# Refining a minibinder against YceD

The target was the large ribosomal RNA subunit accumulation protein YceD from Chromatiaceae: MSTALPDHIDPWRAAKSGLSFGGELPLERFPRLLEVGIADKGEALARVAYRLEFGRNAELGPILEGWARVRLRLLCQRCLSDFWLDLEAPLALRLVRVEPNAKASESDYETLVVTDDSLDPFELIEDELLLAIPPFPRHPVGECQAPEAASGDRNAMPEPERPSAEDMEQPRHPFAILERLKQQ

The starting binder had 63 residues in three helices: NYLETEFEVLFRRRGSKRIARRIIKLFIEAIEIAARRGDREELEEILEDFEEFLEEVREAERQ

The starting site had an acidic part and a nonpolar part, both reached by binder helix 2. Binder Arg18 and Arg22 formed salt bridges with target Glu110 and Glu128, while later turns of the helix lay against target Leu131, Pro135 and Phe136.

All structures and effects on binding described here came from computation rather than experiment. Each variant was built from, and compared with, the best design so far, called the incumbent.

## 1. L10M and L26A

The variant combining L10M and L26A ranked far lower than the start and was discarded. Binder Leu10, in helix 1, had no stable partner, whereas Leu26 rested on target Leu131. Alanine may have sacrificed that packing, but the variant could not be placed reliably, and neither substitution was tested alone.

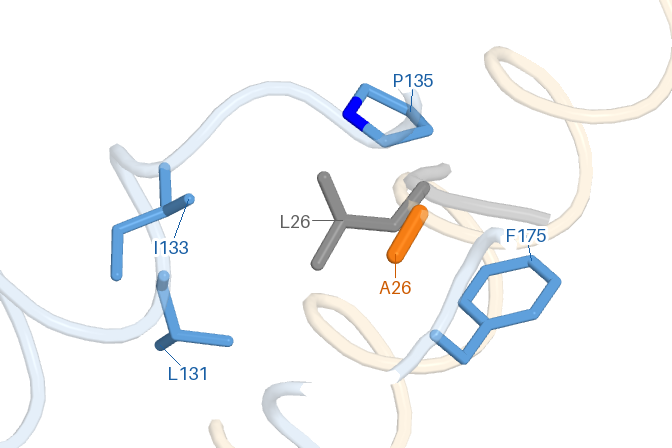
L26A on the earlier pose near target Leu131, Ile133 and Pro135, with the old side chain gray, the new one orange and target residues blue. Here and below, any dashes link polar atoms that lie close in one sampled model; only those that persist from model to model count as bonds in the text.

## 2. L10V and E55R

With L10V and E55R, the design was predicted to bind better and became the incumbent. Binder Val10 met target Leu130 and Leu131, a natural setting for a compact nonpolar side chain. As the binder shifted, its Tyr2 gained a hydrogen bond to the backbone of target Leu75, and its Leu26 loosened from target Leu131. Position 55, in helix 3, stayed unengaged, making valine the likelier, though unproven, contributor.

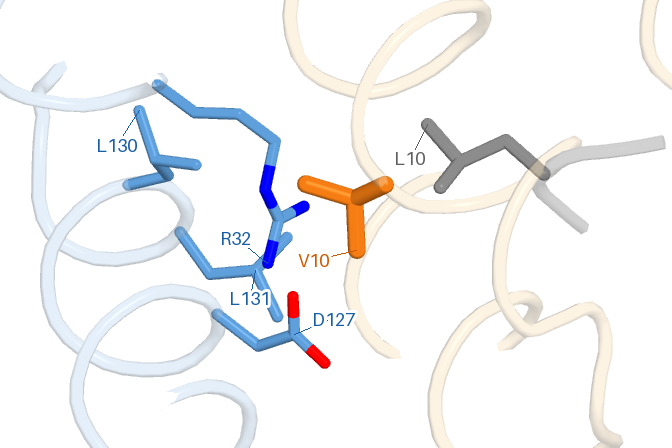
L10V near target Leu130 and Leu131, with the old binder overlaid on the new pose.

## 3. L3W and R13I

Substituting L3W and R13I in helix 1 lowered the ranking. Binder Trp3 lay against target Pro135 just as leucine had. Binder Arg13 had touched target Arg32, despite their like charges, and paired with target Glu123; isoleucine did neither. The lost salt bridge may have mattered, as may the loss of binder Tyr2's contacts with target Leu74 and Leu75.

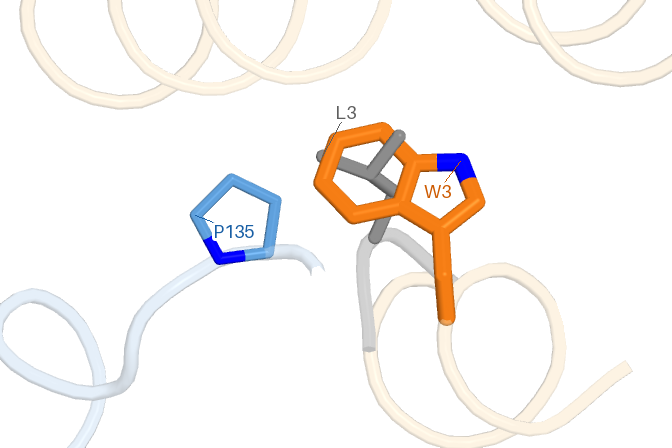
L3W beside target Pro135, with the old binder overlaid on the new pose.

## 4. A34L

A34L, in helix 2, ranked higher and was carried forward. Alanine had made no lasting contact, but leucine reached target Phe136, plausibly covering more of its hydrophobic ring. In the adjusted pose, binder Glu42 left that ring and binder Ile23 met target Leu131.

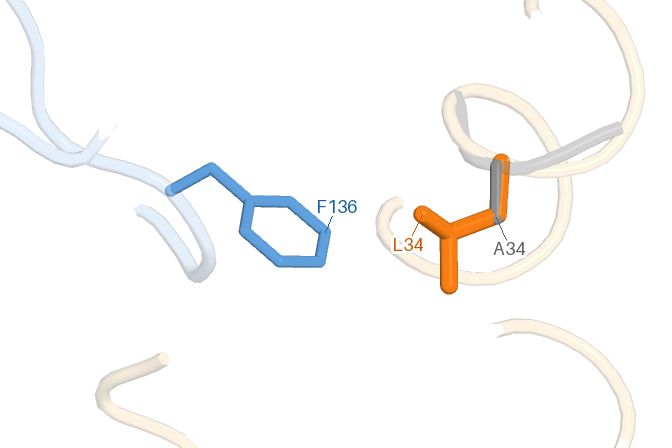
A34L beside target Phe136, with the old binder overlaid on the new pose.

## 5. T5E

The T5E variant was predicted to bind far worse. Thr5, in binder helix 1, had nestled against target Val36, whereas glutamate found no partner. A charged group probably suited this nonpolar spot poorly. The binder also moved, losing packing between its Glu6 and target Leu131, and between its Arg22 and target Glu110.

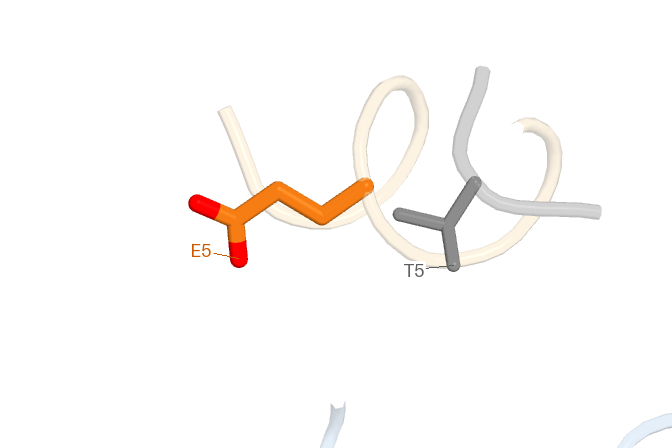
T5E, with the old binder overlaid on the new pose and no target residue close enough to draw.

## 6. R18K

R18K, in helix 2, sent the ranking far lower. Binder Arg18 had lain against target Glu110 and formed salt bridges with it and Glu128. With lysine, no dependable binding arrangement emerged. Since the charge was preserved, the site probably favored arginine's reach and broad guanidinium group, which can span neighboring carboxylates.

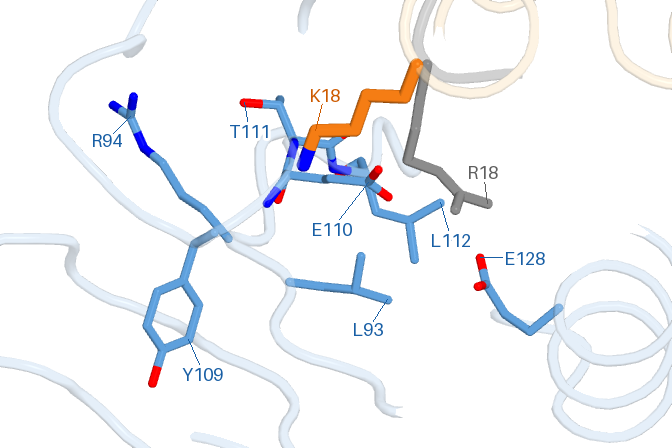
R18K on the earlier pose, near target Leu93, Glu110 and Glu128.

## 7. R13Y and L43N

Together, R13Y and L43N gave far worse predicted binding, and the binder's placement became uncertain. Tyrosine removed the charge that had paired binder Arg13 with target Glu123. Binder Leu43, in helix 3, had no regular target contact, but a polar replacement might have disturbed the helical bundle. Either substitution could have been responsible.

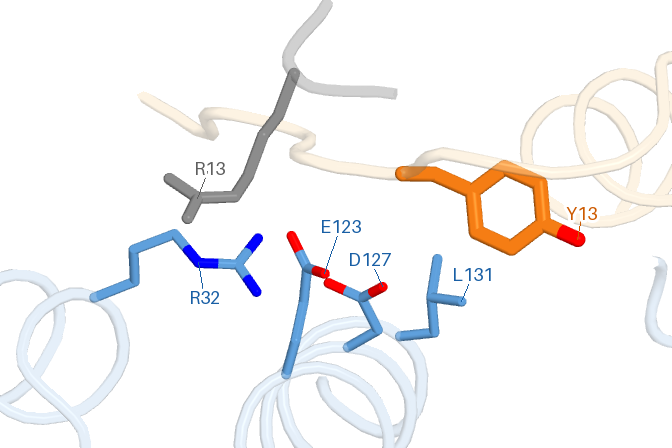
R13Y on the earlier pose, near target Arg32, Glu123 and Asp127.

## 8. G38L

The G38L variant ranked far below the incumbent. Binder Gly38, in the loop between helices 2 and 3, had not engaged the target, and the variant had no trustworthy pose, so contacts offered no explanation. The turn may have needed a backbone shape that glycine adopts more easily than leucine.

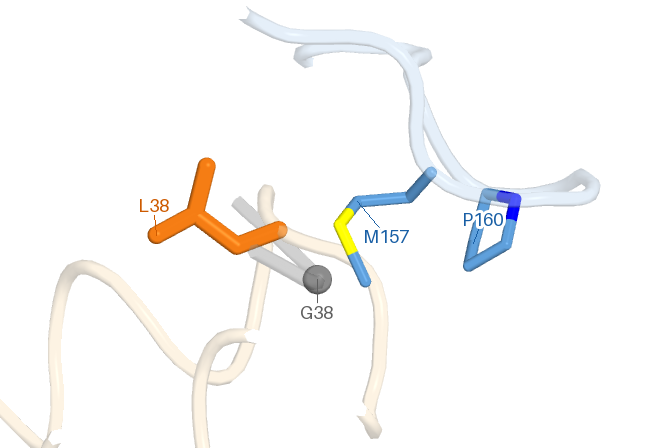
G38L on the earlier pose, near target Met157 and Pro160.

## 9. L26K and E32R

Introducing L26K and E32R into helix 2 worsened predicted binding. Binder Leu26 had only grazed the target, while lysine hydrogen-bonded to the backbone of target Leu131 and Ile133. However, binder Arg32 lost glutamate's contact with target Leu178, and binder Thr5 and Ile23 came away from target Val36 and Leu131, respectively. The new hydrogen bonds perhaps failed to repay the lost packing.

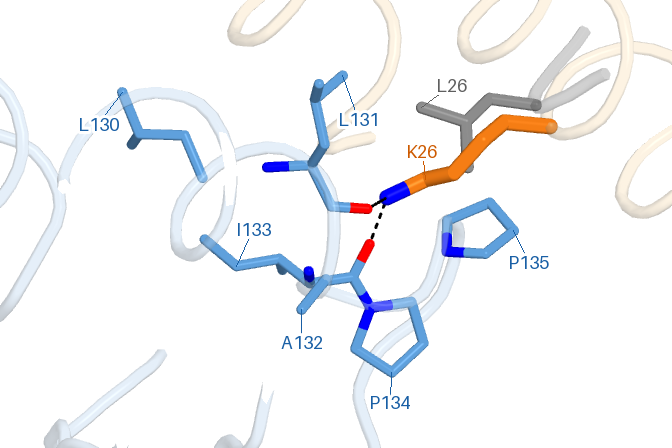
L26K near target Leu131, Ile133 and Pro135.

## 10. D39E and L47A

The pair D39E and L47A ranked far lower. Binder loop position 39 stayed out of contact, while Ala47, in helix 3, newly touched target Pro174. The shifted binder gained some other contacts, but its Asn1 left target Phe136 and its Tyr2 lost target Leu74 and Leu75. Shrinking the leucine may have altered the bundle and loosened this N-terminal anchor.

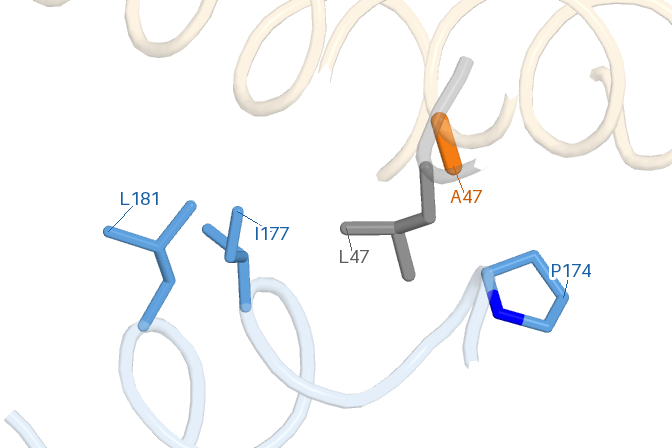
L47A near target Pro174, Ile177 and Leu181.

## 11. Y2E and R22V

A variant carrying Y2E and R22V was predicted to bind far worse and could not be positioned with confidence. Binder Tyr2 had sat among target Leu74, Gln77, Ile133 and Pro137. Binder Arg22 had touched target Leu131 and bridged to target Glu110 and Glu128. Losing both an aromatic anchor and a complementary charge probably weakened separate parts of the interface, in unknown proportions.

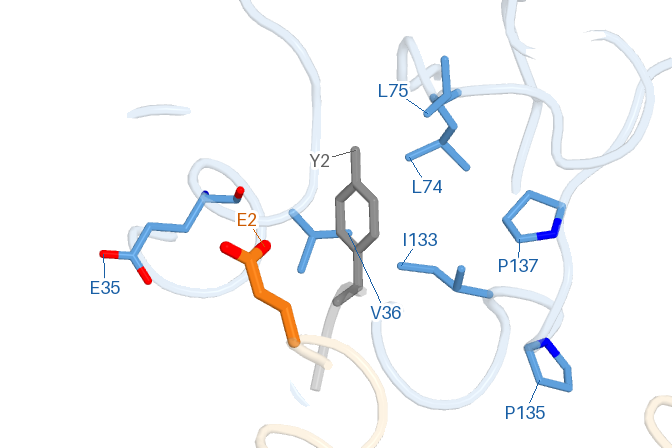
Y2E near target Leu74, Leu75, Ile133 and Pro137.

## 12. E6I and R40I

E6I with R40I ranked higher, replacing variant 4 as the incumbent. In binder helix 1, Glu6 had touched target Leu131; isoleucine instead settled against target Leu130 and Ile133, plausibly a better match for this hydrophobic surface. Binder Val9 also gained target Val36, and binder Arg14 reached target Glu123, though it neared the like-charged target Arg32. Position 40, in helix 3, made no persistent contact either way, and its share remained unknown.

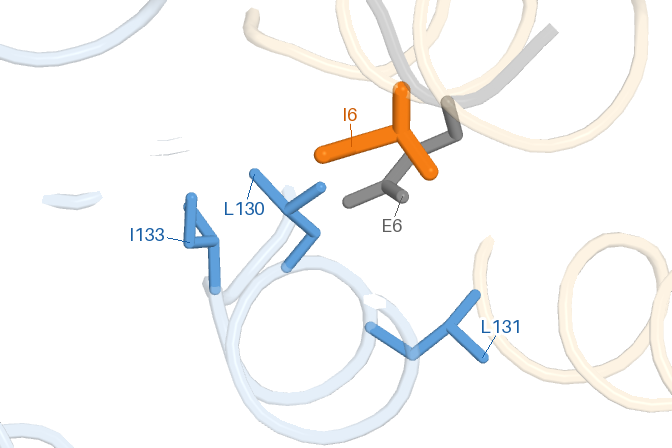
E6I beside target Leu130, Leu131 and Ile133.

## 13. Y2F

Y2F, in the binder's N-terminal loop, was predicted to bind worse. Phenylalanine still met target Val36, Ile133 and Pro137, but lost packing with target Leu74 and Gln77 and hydrogen bonds to the backbone of Leu75 and Pro135. Binder Asn1 and Thr5 lost contacts too. Only a hydroxyl had been removed, suggesting that it helped seat this whole end of the binder.

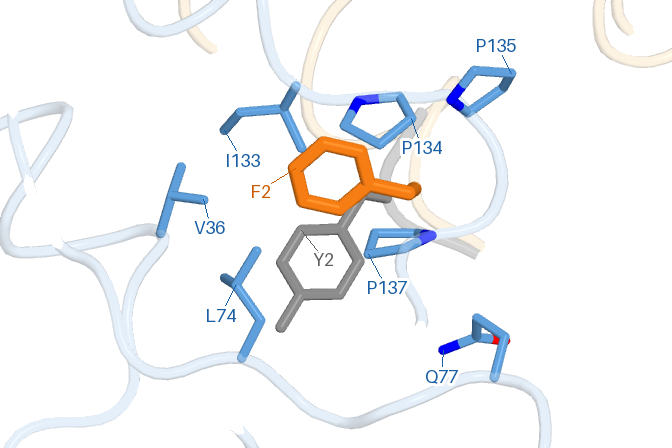
Y2F among target Val36, Leu74, Gln77, Ile133 and Pro137.

## 14. F7Y and I23V

The ranking fell with F7Y and I23V. Binder position 7, in helix 1, remained unengaged, and position 23, in helix 2, merely brushed target Leu131 before and after. These contacts explained little. An indirect effect was possible, since the pose moved and binder Arg14 stopped packing against target Asp127.

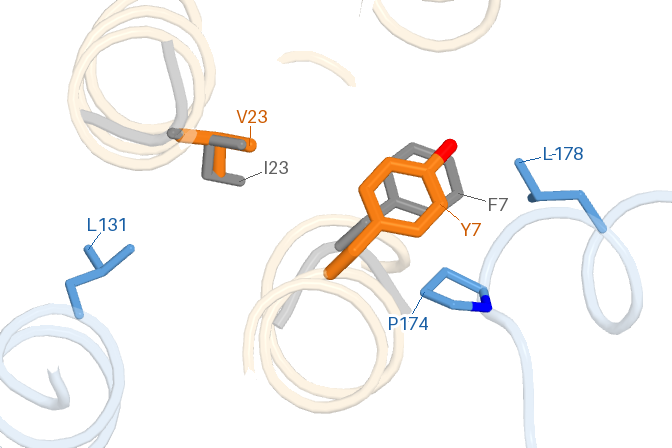
F7Y and I23V near target Leu131, Pro174 and Leu178, with the old binder overlaid on the new pose.

## 15. A35I and I40R

Combining A35I, in helix 2, with the reversion I40R produced a lower-ranking variant. The binder shifted, but neither position held a target contact before or after, leaving the cause unclear. Because the reversion did not come alone, it could not establish the value of binder Ile40.

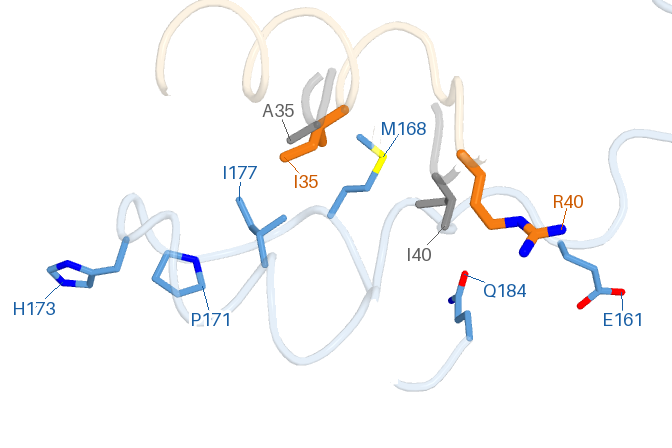
I40R and A35I, with target residues including Met168, Pro171 and His173.

## 16. Y2F and L26K

Y2F and L26K together were predicted to bind worse. Binder Lys26 again hydrogen-bonded to the backbone of target Leu131 and Ile133. Binder Phe2 kept its backbone bond with target Pro135 but lacked tyrosine's contacts with target Leu74, Leu75 and Gln77. Y2F had ranked lower by itself, so lysine was not necessarily harmful, but it provided no rescue.

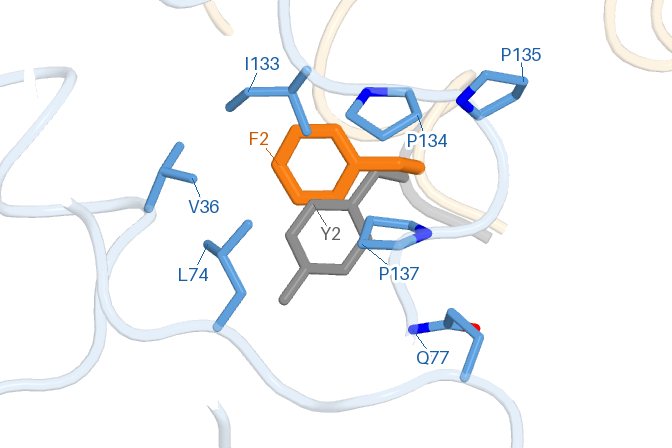
Y2F near target Leu74, Gln77, Pro135 and Pro137.

## 17. R13D

The charge reversal R13D, in helix 1, ranked lower. In this incumbent, binder Arg13 formed a salt bridge with target Glu35, whereas aspartate had no stable partner and may have been repelled by nearby acidic residues. Binder Val9 gained packing with target Arg32, but binder Ile6 and Arg14 lost theirs with target Leu130 and Asp127, respectively.

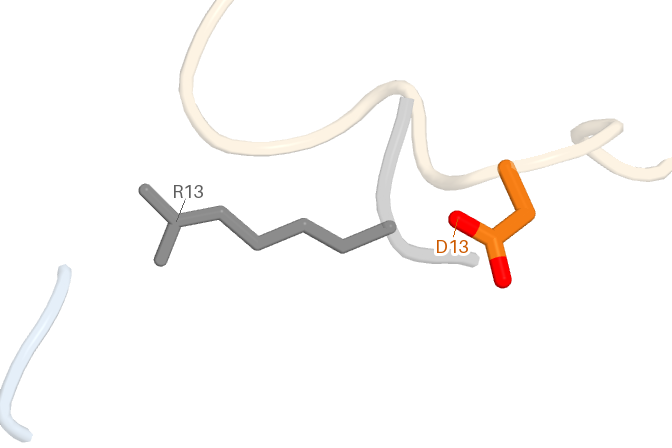
R13D, with the old binder overlaid on the new pose and no target residue close enough to draw.

## The final design

Variant 12 was the best overall. Carrying E6I, L10V, A34L, R40I and E55R, it ranked far higher than the start and had a confidently predicted interface.

Its sequence was: NYLETIFEVVFRRRGSKRIARRIIKLFIEAIEILARRGDIEELEEILEDFEEFLREVREAERQ

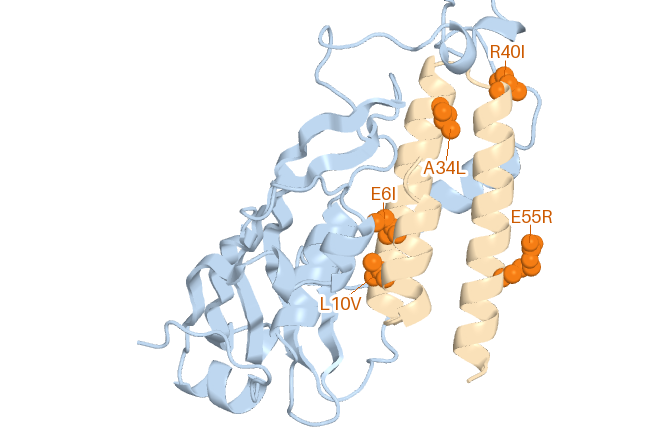
The final complex, with the target pale blue, the binder pale orange and side chains that differ from the start as orange spheres.

## What this target wants from a binder

The predictions favored nonpolar side chains over the target's hydrophobic surface: binder Ile6, Val9 and Val10 across target Val36, Leu130, Leu131 and Ile133, and binder Ala30, Ile33 and Leu34 around target Phe136. Among the retained substitutions, only A34L showed its benefit alone.

At binder position 2, they favored tyrosine, which combined ring packing with a hydrogen bond to the backbone of target Leu75. Opposite the acidic residues, they favored arginines: binder Arg18 and Arg22 at target Glu110 and Glu128, binder Arg13 at target Glu35, and binder Arg14 at target Glu123 and Asp127. Single substitutions supported this at positions 13 and 18, and at 18 even lysine fell far short.

The predictions argued against acidic side chains at binder positions 5 and 13, removing the hydroxyl of binder Tyr2, and putting leucine in place of the loop's Gly38. Paired substitutions also suggested, less firmly, avoiding small or polar replacements for binder Leu26, Leu43 and Leu47.